# Side-chain replacements in a nanobody directed at a DUF6894 family protein

The target is a DUF6894 family protein from Alphaproteobacteria, possibly a single domain of it.

Target sequence: MPRFFMHLVDGVDRILDPEGVEMPREAVEGYALRCARDCIAGDVRRGDIDFSYRIEVRDEADRLVHRLEFKDAVTIMTAPRVRPGTASSRSG

Starting nanobody (VHH): EVQLVESGGGLVQAGESLRLSCAASGSISSINQAGWYRQPPGKQREGVAAIRGGIFISYAESVKGRFAISKANAKNTVYLQMNSLRPEDTAVYYCKVKDRGVYYWGQGTQVTVSS

The two are predicted to dock like this:
Amino acid sequence: MPRFFMHLVDGVDRILDPEGVEMPREAVEGYALRCARDCIAGDVRRGDIDFSYRIEVRDEADRLVHRLEFKDAVTIMTAPRVRPGTASSRSG
Amino acid sequence: EVQLVESGGGLVQAGESLRLSCAASGSISSINQAGWYRQPPGKQREGVAAIRGGIFISYAESVKGRFAISKANAKNTVYLQMNSLRPEDTAVYYCKVKDRGVYYWGQGTQVTVSS
Repeated sequence: MPRFFMHLVDGVDRILDPEGVEMPREAVEGYALRCARDCIAGDVRRGDIDFSYRIEVRDEADRLVHRLEFKDAVTIMTAPRVRPGTASSRSG
Repeated sequence: EVQLVESGGGLVQAGESLRLSCAASGSISSINQAGWYRQPPGKQREGVAAIRGGIFISYAESVKGRFAISKANAKNTVYLQMNSLRPEDTAVYYCKVKDRGVYYWGQGTQVTVSS
């Protein structure tokens, strides 16, 4: 089982994963997504979101395997939208 | 504006323990990320430990297994537990905290380990 390292980076500093996690390559993107969302959820409980982070996933040879920006880990909806044409009044 | 004050430094014998505290005050919102750095005599400042969100925790290789970083969110305080201290750990220790995307540094606390 290969080992992948989930490094956290914001362009000023970094937190390097010292041990890594064994997982199949196919699981890397989902795992990184969960890690990012965990951080974001904790920040939300404290009243903020810091989108300056990304996770850089590297393998044992220190090759970059995947990169996930925190802003891409969630969807922000700021206003409701109504799909036009539910009463067939919208052409187009 | 955020102010950081380190405490808990001092003079100890090799093999002893110390616990450093970094208290954040002022217009702090939350501690997103925290770290400890040290500057040994005549050397450049180096990273010791860092923590973000309880999931991302890193240590310098030279302190791994001996030092532990933690934080108490309700107190806006970051800790560094330093066990099995060695003379090589002698340095001024600084905390660094990220709050609302801005990094802040403490003034430093001296740790001296005699053999």

The site on the target combines a helical stretch from Tyr31 to Arg46, strand residues Met6, Leu8 and Ile55, and loops spanning Asp10 to Glu19 and Asp48 to Tyr53. Numbering is sequential along each chain and follows no antibody scheme.

All structures here are predicted, and binding outcomes are computed from their interfaces, not measured. Each step modifies the incumbent, the best design so far, and is compared with it.

## 1. G54S and I55F

In the binder's CDR2, Gly54 has no stable contact and Ile55 only grazes target Cys35 and Asp38. Replacing both is predicted to boost binding, and the variant becomes the incumbent. The Ser54 backbone hydrogen-bonds to Asp38, while Phe55 lies against target Tyr31, Arg34, Cys35 and Asp38. The broad ring probably covers the helix better, though either replacement may contribute.

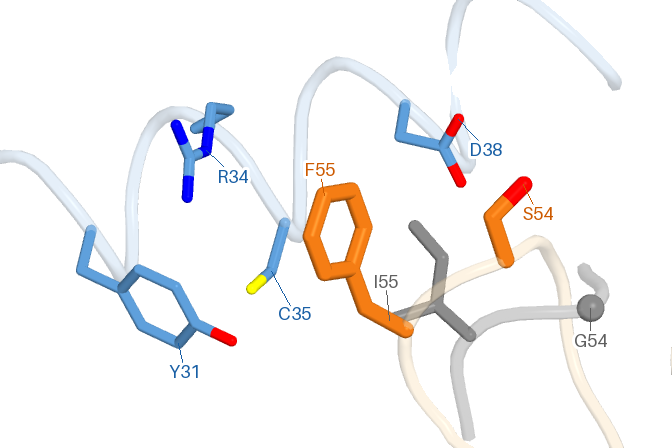
G54S and I55F beside target Tyr31, Arg34, Cys35 and Asp38, with old side chains gray, new ones orange and target residues blue. Dashes in these pictures mark polar contacts in a single prediction; the description keeps to bonds found in a majority of the models.

## 2. F55G and Y103W

Phe55 covers the target helix, while Tyr103 in CDR3 hydrogen-bonds to target Asp10 and contacts Val12 and Asp13. The variant is predicted to bind much more weakly. Trp103 additionally reaches target Arg14 and Ile15, but Gly55 offers only a backbone bond to Asp38. The pose shifts, and binder Tyr37 loses its bond to Asp13. Both the missing ring and the bulkier indole could be responsible.

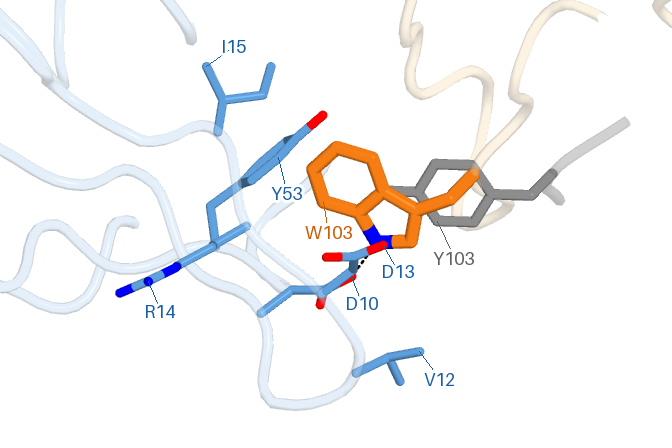
Y103W with target Asp10, Val12, Asp13, Arg14 and Ile15.

## 3. S58W

Ser58 in CDR2 hydrogen-bonds to the backbone of target Leu16. Tryptophan here is predicted to be strongly deleterious. No reliable pose emerges, so contacts cannot explain the result.

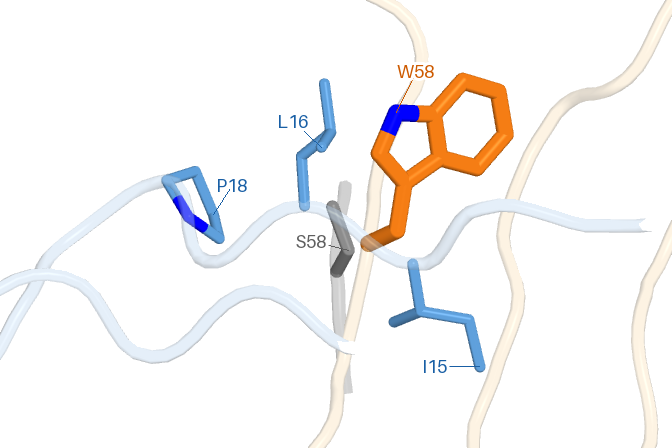
S58W near target Ile15, Leu16 and Pro18.

## 4. R52N

Arg52 in CDR2 rests against target Leu8, Cys39 and Tyr53 and forms a salt bridge with Asp43, although it lies near the like-charged Arg46. The replacement is predicted to diminish binding sharply. Asn52 touches Leu8 and hydrogen-bonds to Tyr53, but loses Cys39 and the salt bridge. Arginine's reach and charge apparently outweigh any repulsion.

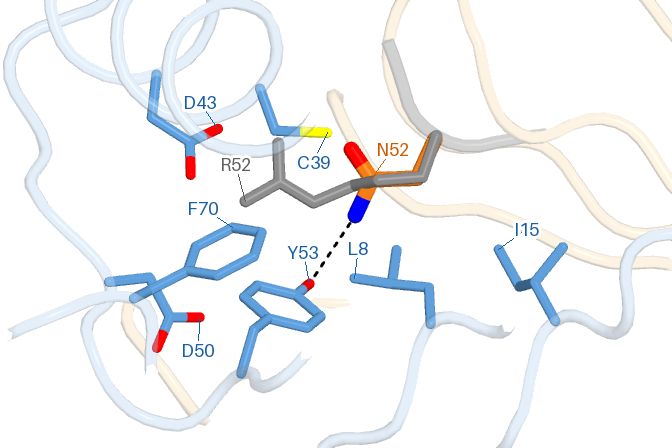
R52N among target Leu8, Cys39, Asp43 and Tyr53.

## 5. I31L and F55M

Ile31 in CDR1 brushes target Arg46, and Phe55 spans the helix. Weaker binding is predicted for this pair. Leu31 has no persistent partner, Met55 retains only target Cys35 and Asp38, and the backbone bond from binder Ser54 disappears. A flexible chain may substitute poorly for a flat ring, although I31L could share the cost.

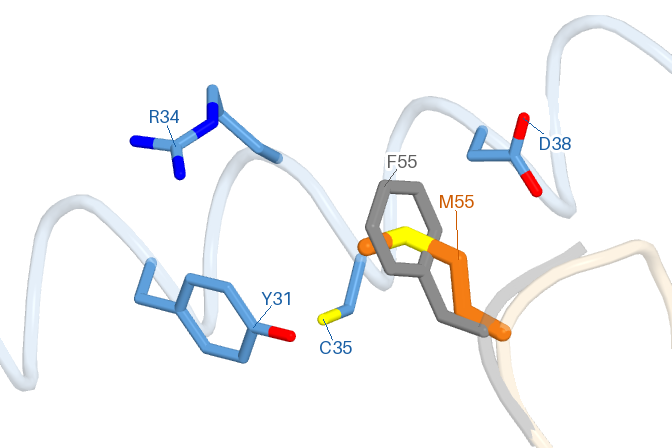
F55M beside target Tyr31, Arg34, Cys35 and Asp38.

## 6. N32S and S58W

Asn32 in CDR1 lightly touches target Asp43, Arg46 and Asp50, while Ser58 bonds to the Leu16 backbone. This design is predicted to bind more tightly and becomes the incumbent. Trp58 stacks against target Leu16 and Pro18, nonpolar partners suited to an indole, and Ser32 remains marginal. Since S58W alone fared badly in step 3, its value seems to depend on the smaller residue at position 32, for reasons the contacts do not reveal.

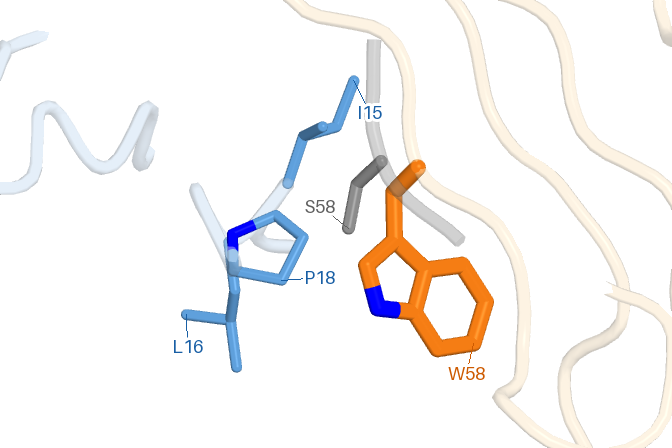
S58W with target Ile15, Leu16 and Pro18.

## 7. R52I and F56W

Arg52 pairs with target Asp43, and Phe56 in CDR2 occupies a hydrophobic patch of target Met6, Leu8, Ile15, Cys35, Cys39 and Ile55. Together the replacements are predicted to diminish binding greatly, and the incumbent stands. Without a dependable pose, loss of charge and crowding of the patch remain conjectures.

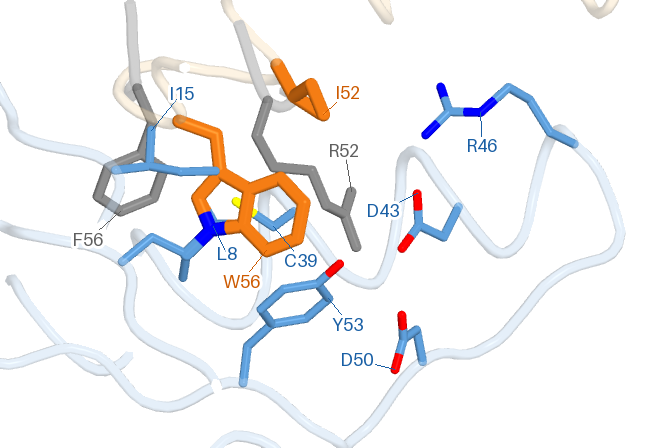
R52I and F56W near target Leu8, Ile15, Cys39, Asp43 and Tyr53.

## 8. Q33L and S54R

Gln33 in CDR1 contacts target Ile15 and Tyr53, hydrogen-bonding to the latter, while Ser54 bonds to Asp38 through backbone and side chain. The combination is predicted to be highly deleterious. Leu33 preserves the packing but cannot make the hydrogen bond. Arg54 gains a salt bridge to Asp38, yet binder Phe55 loses target Tyr31. The new charge pair seemingly fails to offset these losses.

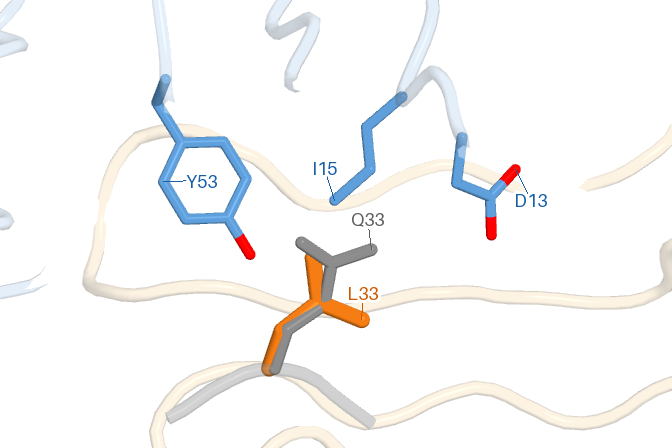
Q33L beside target Asp13, Ile15 and Tyr53.

## 9. I28V and F55I

Ile28 in CDR1 has no lasting target contact, whereas Phe55 meets target Tyr31, Cys35 and Asp38. Much weaker binding is predicted. Val28 likewise has no partner, and the binder's Ile55 hardly reaches Cys35. Binder Ser54 also loses both bonds to Asp38, and Phe56 loses target Met6, suggesting a general loosening of CDR2.

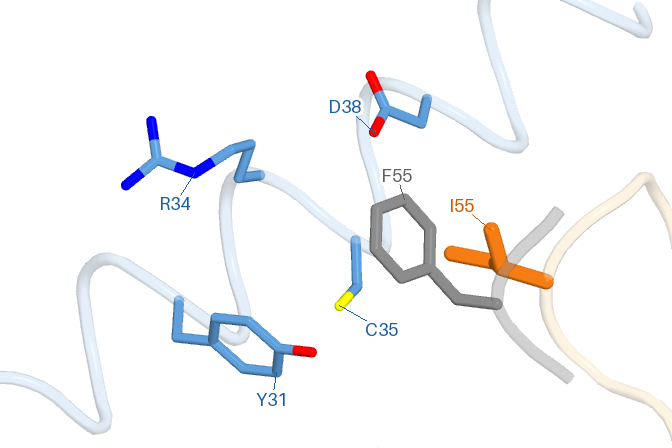
F55I against target Tyr31, Arg34, Cys35 and Asp38.

## 10. F55Y and Y103S

Phe55 sits on the target helix, and Tyr103 engages target Asp10 and Val12. The variant is predicted to bind far more weakly. Its placement is uncertain, so the added hydroxyl at position 55 cannot be judged apart from the lost ring at 103.

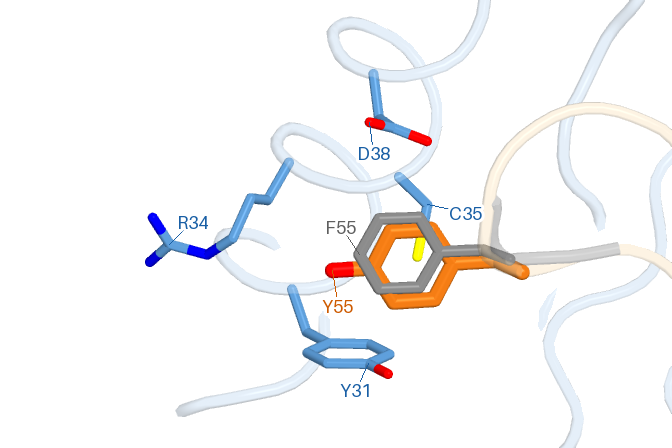
F55Y near target Tyr31, Arg34, Cys35 and Asp38.

## 11. F55I

Here only Phe55, which touches target Tyr31, Cys35 and Asp38, is replaced. This is predicted to diminish binding severely. Isoleucine keeps Cys35 and Asp38 but misses Tyr31, and the backbone bond from binder Ser54 is lost. The ring thus appears both to cover the helix and to position its neighbor.

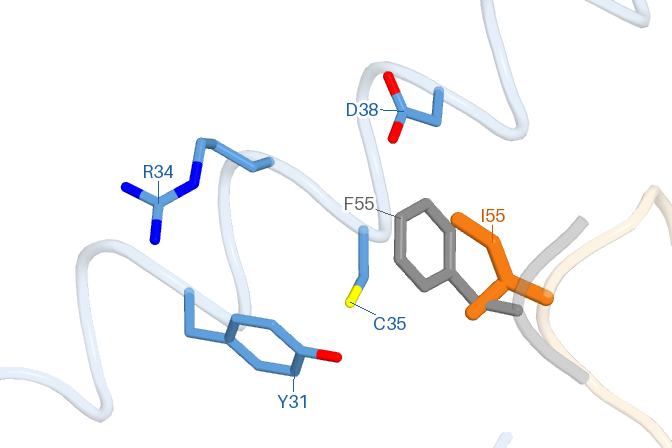
The single replacement F55I with target Tyr31, Arg34, Cys35 and Asp38.

## 12. S30M and K96H

Ser30 in CDR1 lies against target Arg46, and Lys96 in CDR3 forms a salt bridge with target Asp13. The pair is predicted to be strongly deleterious. No trustworthy pose is obtained. Histidine, shorter and mostly uncharged, would probably sustain the bridge poorly, but methionine's bulk may also matter.

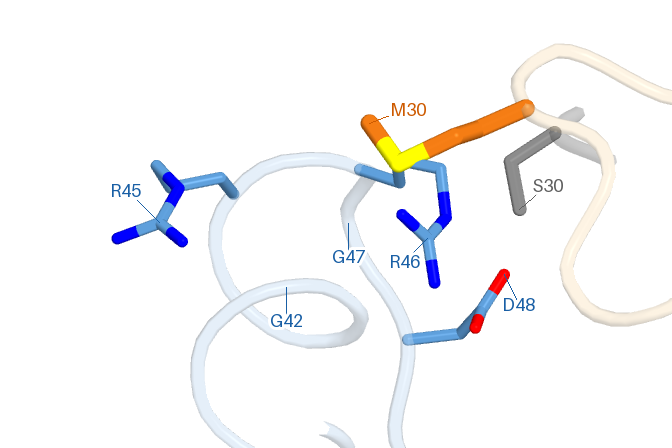
S30M, laid onto the incumbent's pose, near target Arg45, Arg46 and Asp48.

## 13. D99V

Asp99 in CDR3 sits close to another negative charge, target Asp48. Valine is predicted to be beneficial and is carried into the new incumbent. It makes no steady contact itself, while binder Ser32 now settles against target Arg46. Relief of charge repulsion is the likely explanation.

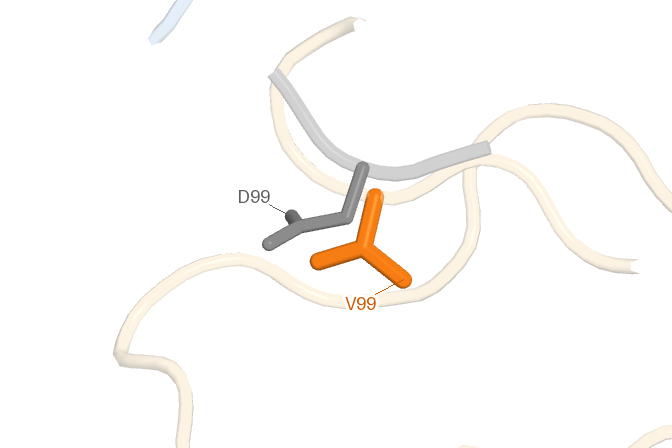
D99V, with no target residue close enough to be drawn.

## 14. A50I and Y103F

Ala50 in CDR2 contacts target Ile15, and Tyr103 hydrogen-bonds to Asp10 while resting on Val12. This variant is predicted to bind much more weakly. Ile50 still meets Ile15, but Phe103, lacking the hydroxyl, only skims Asp10. Binder Ser29, Tyr37 and Lys98 lose polar links to target Asp48, Asp13 and Asp10, respectively. Either the missing hydroxyl or added bulk at position 50 could unsettle this network.

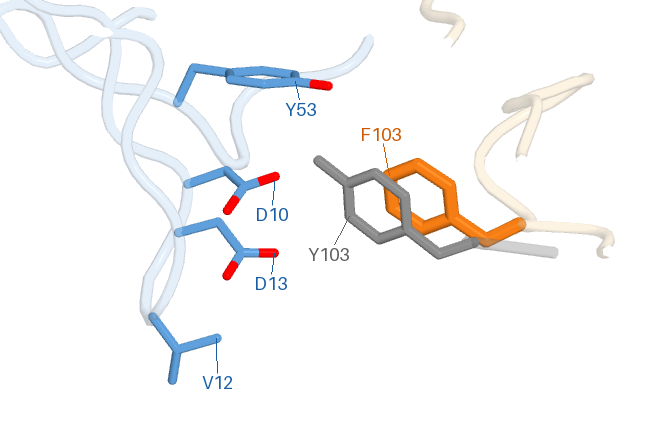
Y103F beside target Asp10, Val12 and Asp13.

## 15. S54G and F55I

Ser54 bonds twice to target Asp38, and Phe55 covers four helix residues. Restoring the starting residues is predicted to diminish binding greatly. Gly54 loses its hold and isoleucine reaches only target Cys35, so the pair from step 1 still seems important after the later changes.

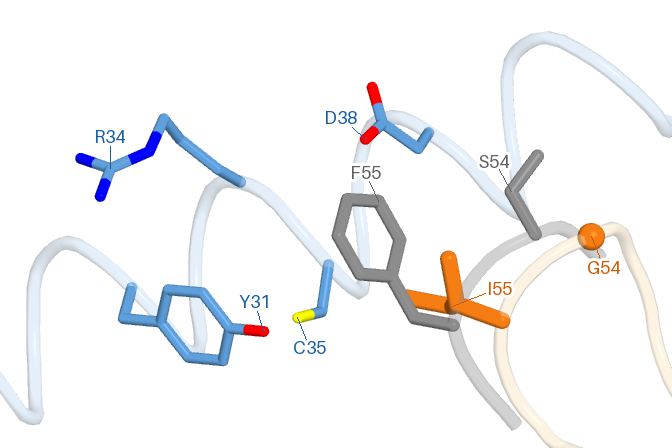
S54G and F55I with target Tyr31, Arg34, Cys35 and Asp38.

## 16. F55I

Phe55, on target Tyr31, Arg34, Cys35 and Asp38, is again replaced alone, now with binder Val99 present. The change is predicted to be deleterious, though less so than in step 11. Only Cys35 remains in contact. Binder Ser54 loses its backbone bond, Ser32 leaves target Arg46 and Trp58 leaves Pro18, suggesting that the ring steadies the wider interface.

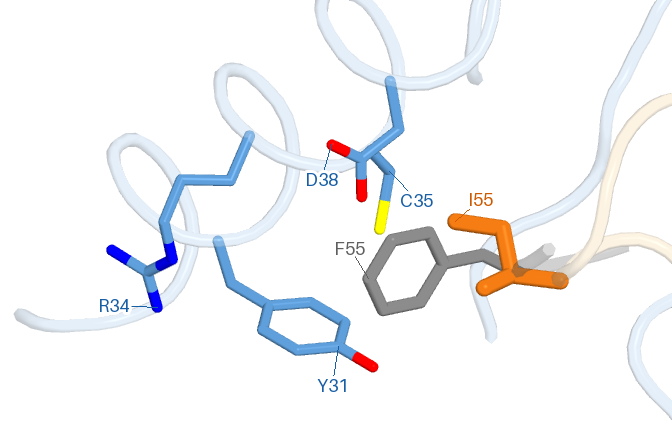
F55I near target Tyr31, Arg34, Cys35 and Asp38.

## 17. F55L and Y103F

Phe55 packs along the target helix, and Tyr103 bonds to target Asp10. Far weaker binding is predicted for the double replacement. The complex has no well-defined pose, so the costs of removing a ring and a hydroxyl cannot be separated.

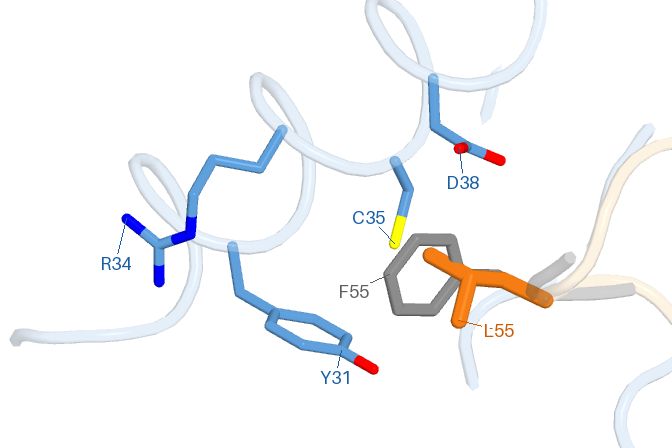
F55L alongside target Tyr31, Arg34, Cys35 and Asp38.

## 18. I57Y and G101N

Ile57 in CDR2 and Gly101 in CDR3 make only glancing contact with target Ile15 and Asp50, respectively. Enlarging both is predicted to diminish binding. Asn101 gains a hydrogen bond to target Ser52, and Tyr57 brushes Ile15, Leu16 and Pro18. However, binder Phe55 loses Tyr31 and Ser32 loses Arg46, so peripheral gains may come at the expense of established packing.

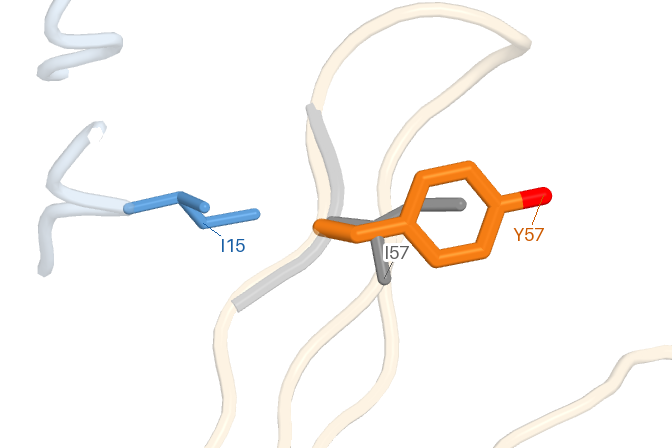
I57Y beside target Ile15.

## What the target asks of a binder

The best design is the incumbent from step 13, carrying N32S, G54S, I55F, S58W and D99V. It has a confidently modelled interface and is predicted to bind much more tightly than the starting nanobody.

Final sequence: EVQLVESGGGLVQAGESLRLSCAASGSISSISQAGWYRQPPGKQREGVAAIRGSFFIWYAESVKGRFAISKANAKNTVYLQMNSLRPEDTAVYYCKVKVRGVYYWGQGTQVTVSS

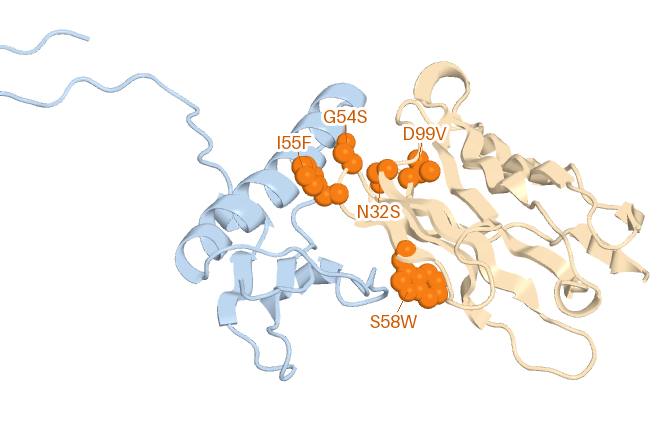
The final complex, with the target pale blue, the binder pale orange and side chains that differ from the start shown as orange spheres.

The predictions favor an interface centered on the binder's CDR2. Phe55 covers the target helix, Ser54 bonds to Asp38, and the long, positive Arg52 reaches Asp43. Binder Phe56 fills the hydrophobic patch, while Trp58 on target Leu16 and Pro18 is favored only alongside Ser32.

Around this core, the models retain positive or hydrogen-bonding side chains: binder Lys96 and Tyr37 for target Asp13, Lys98 for Asp10 and Asp50, Tyr103 for Asp10, and Gln33 for Tyr53. The evidence for these is weaker, since they were replaced only in pairs or not at all.

The predictions disfavor a negative charge at binder position 99, a short neutral residue at 52, and isoleucine at 55, where no variant lacking phenylalanine improved on the incumbent. They also caution against gaining contacts at the edge of the site while loosening those on the helix.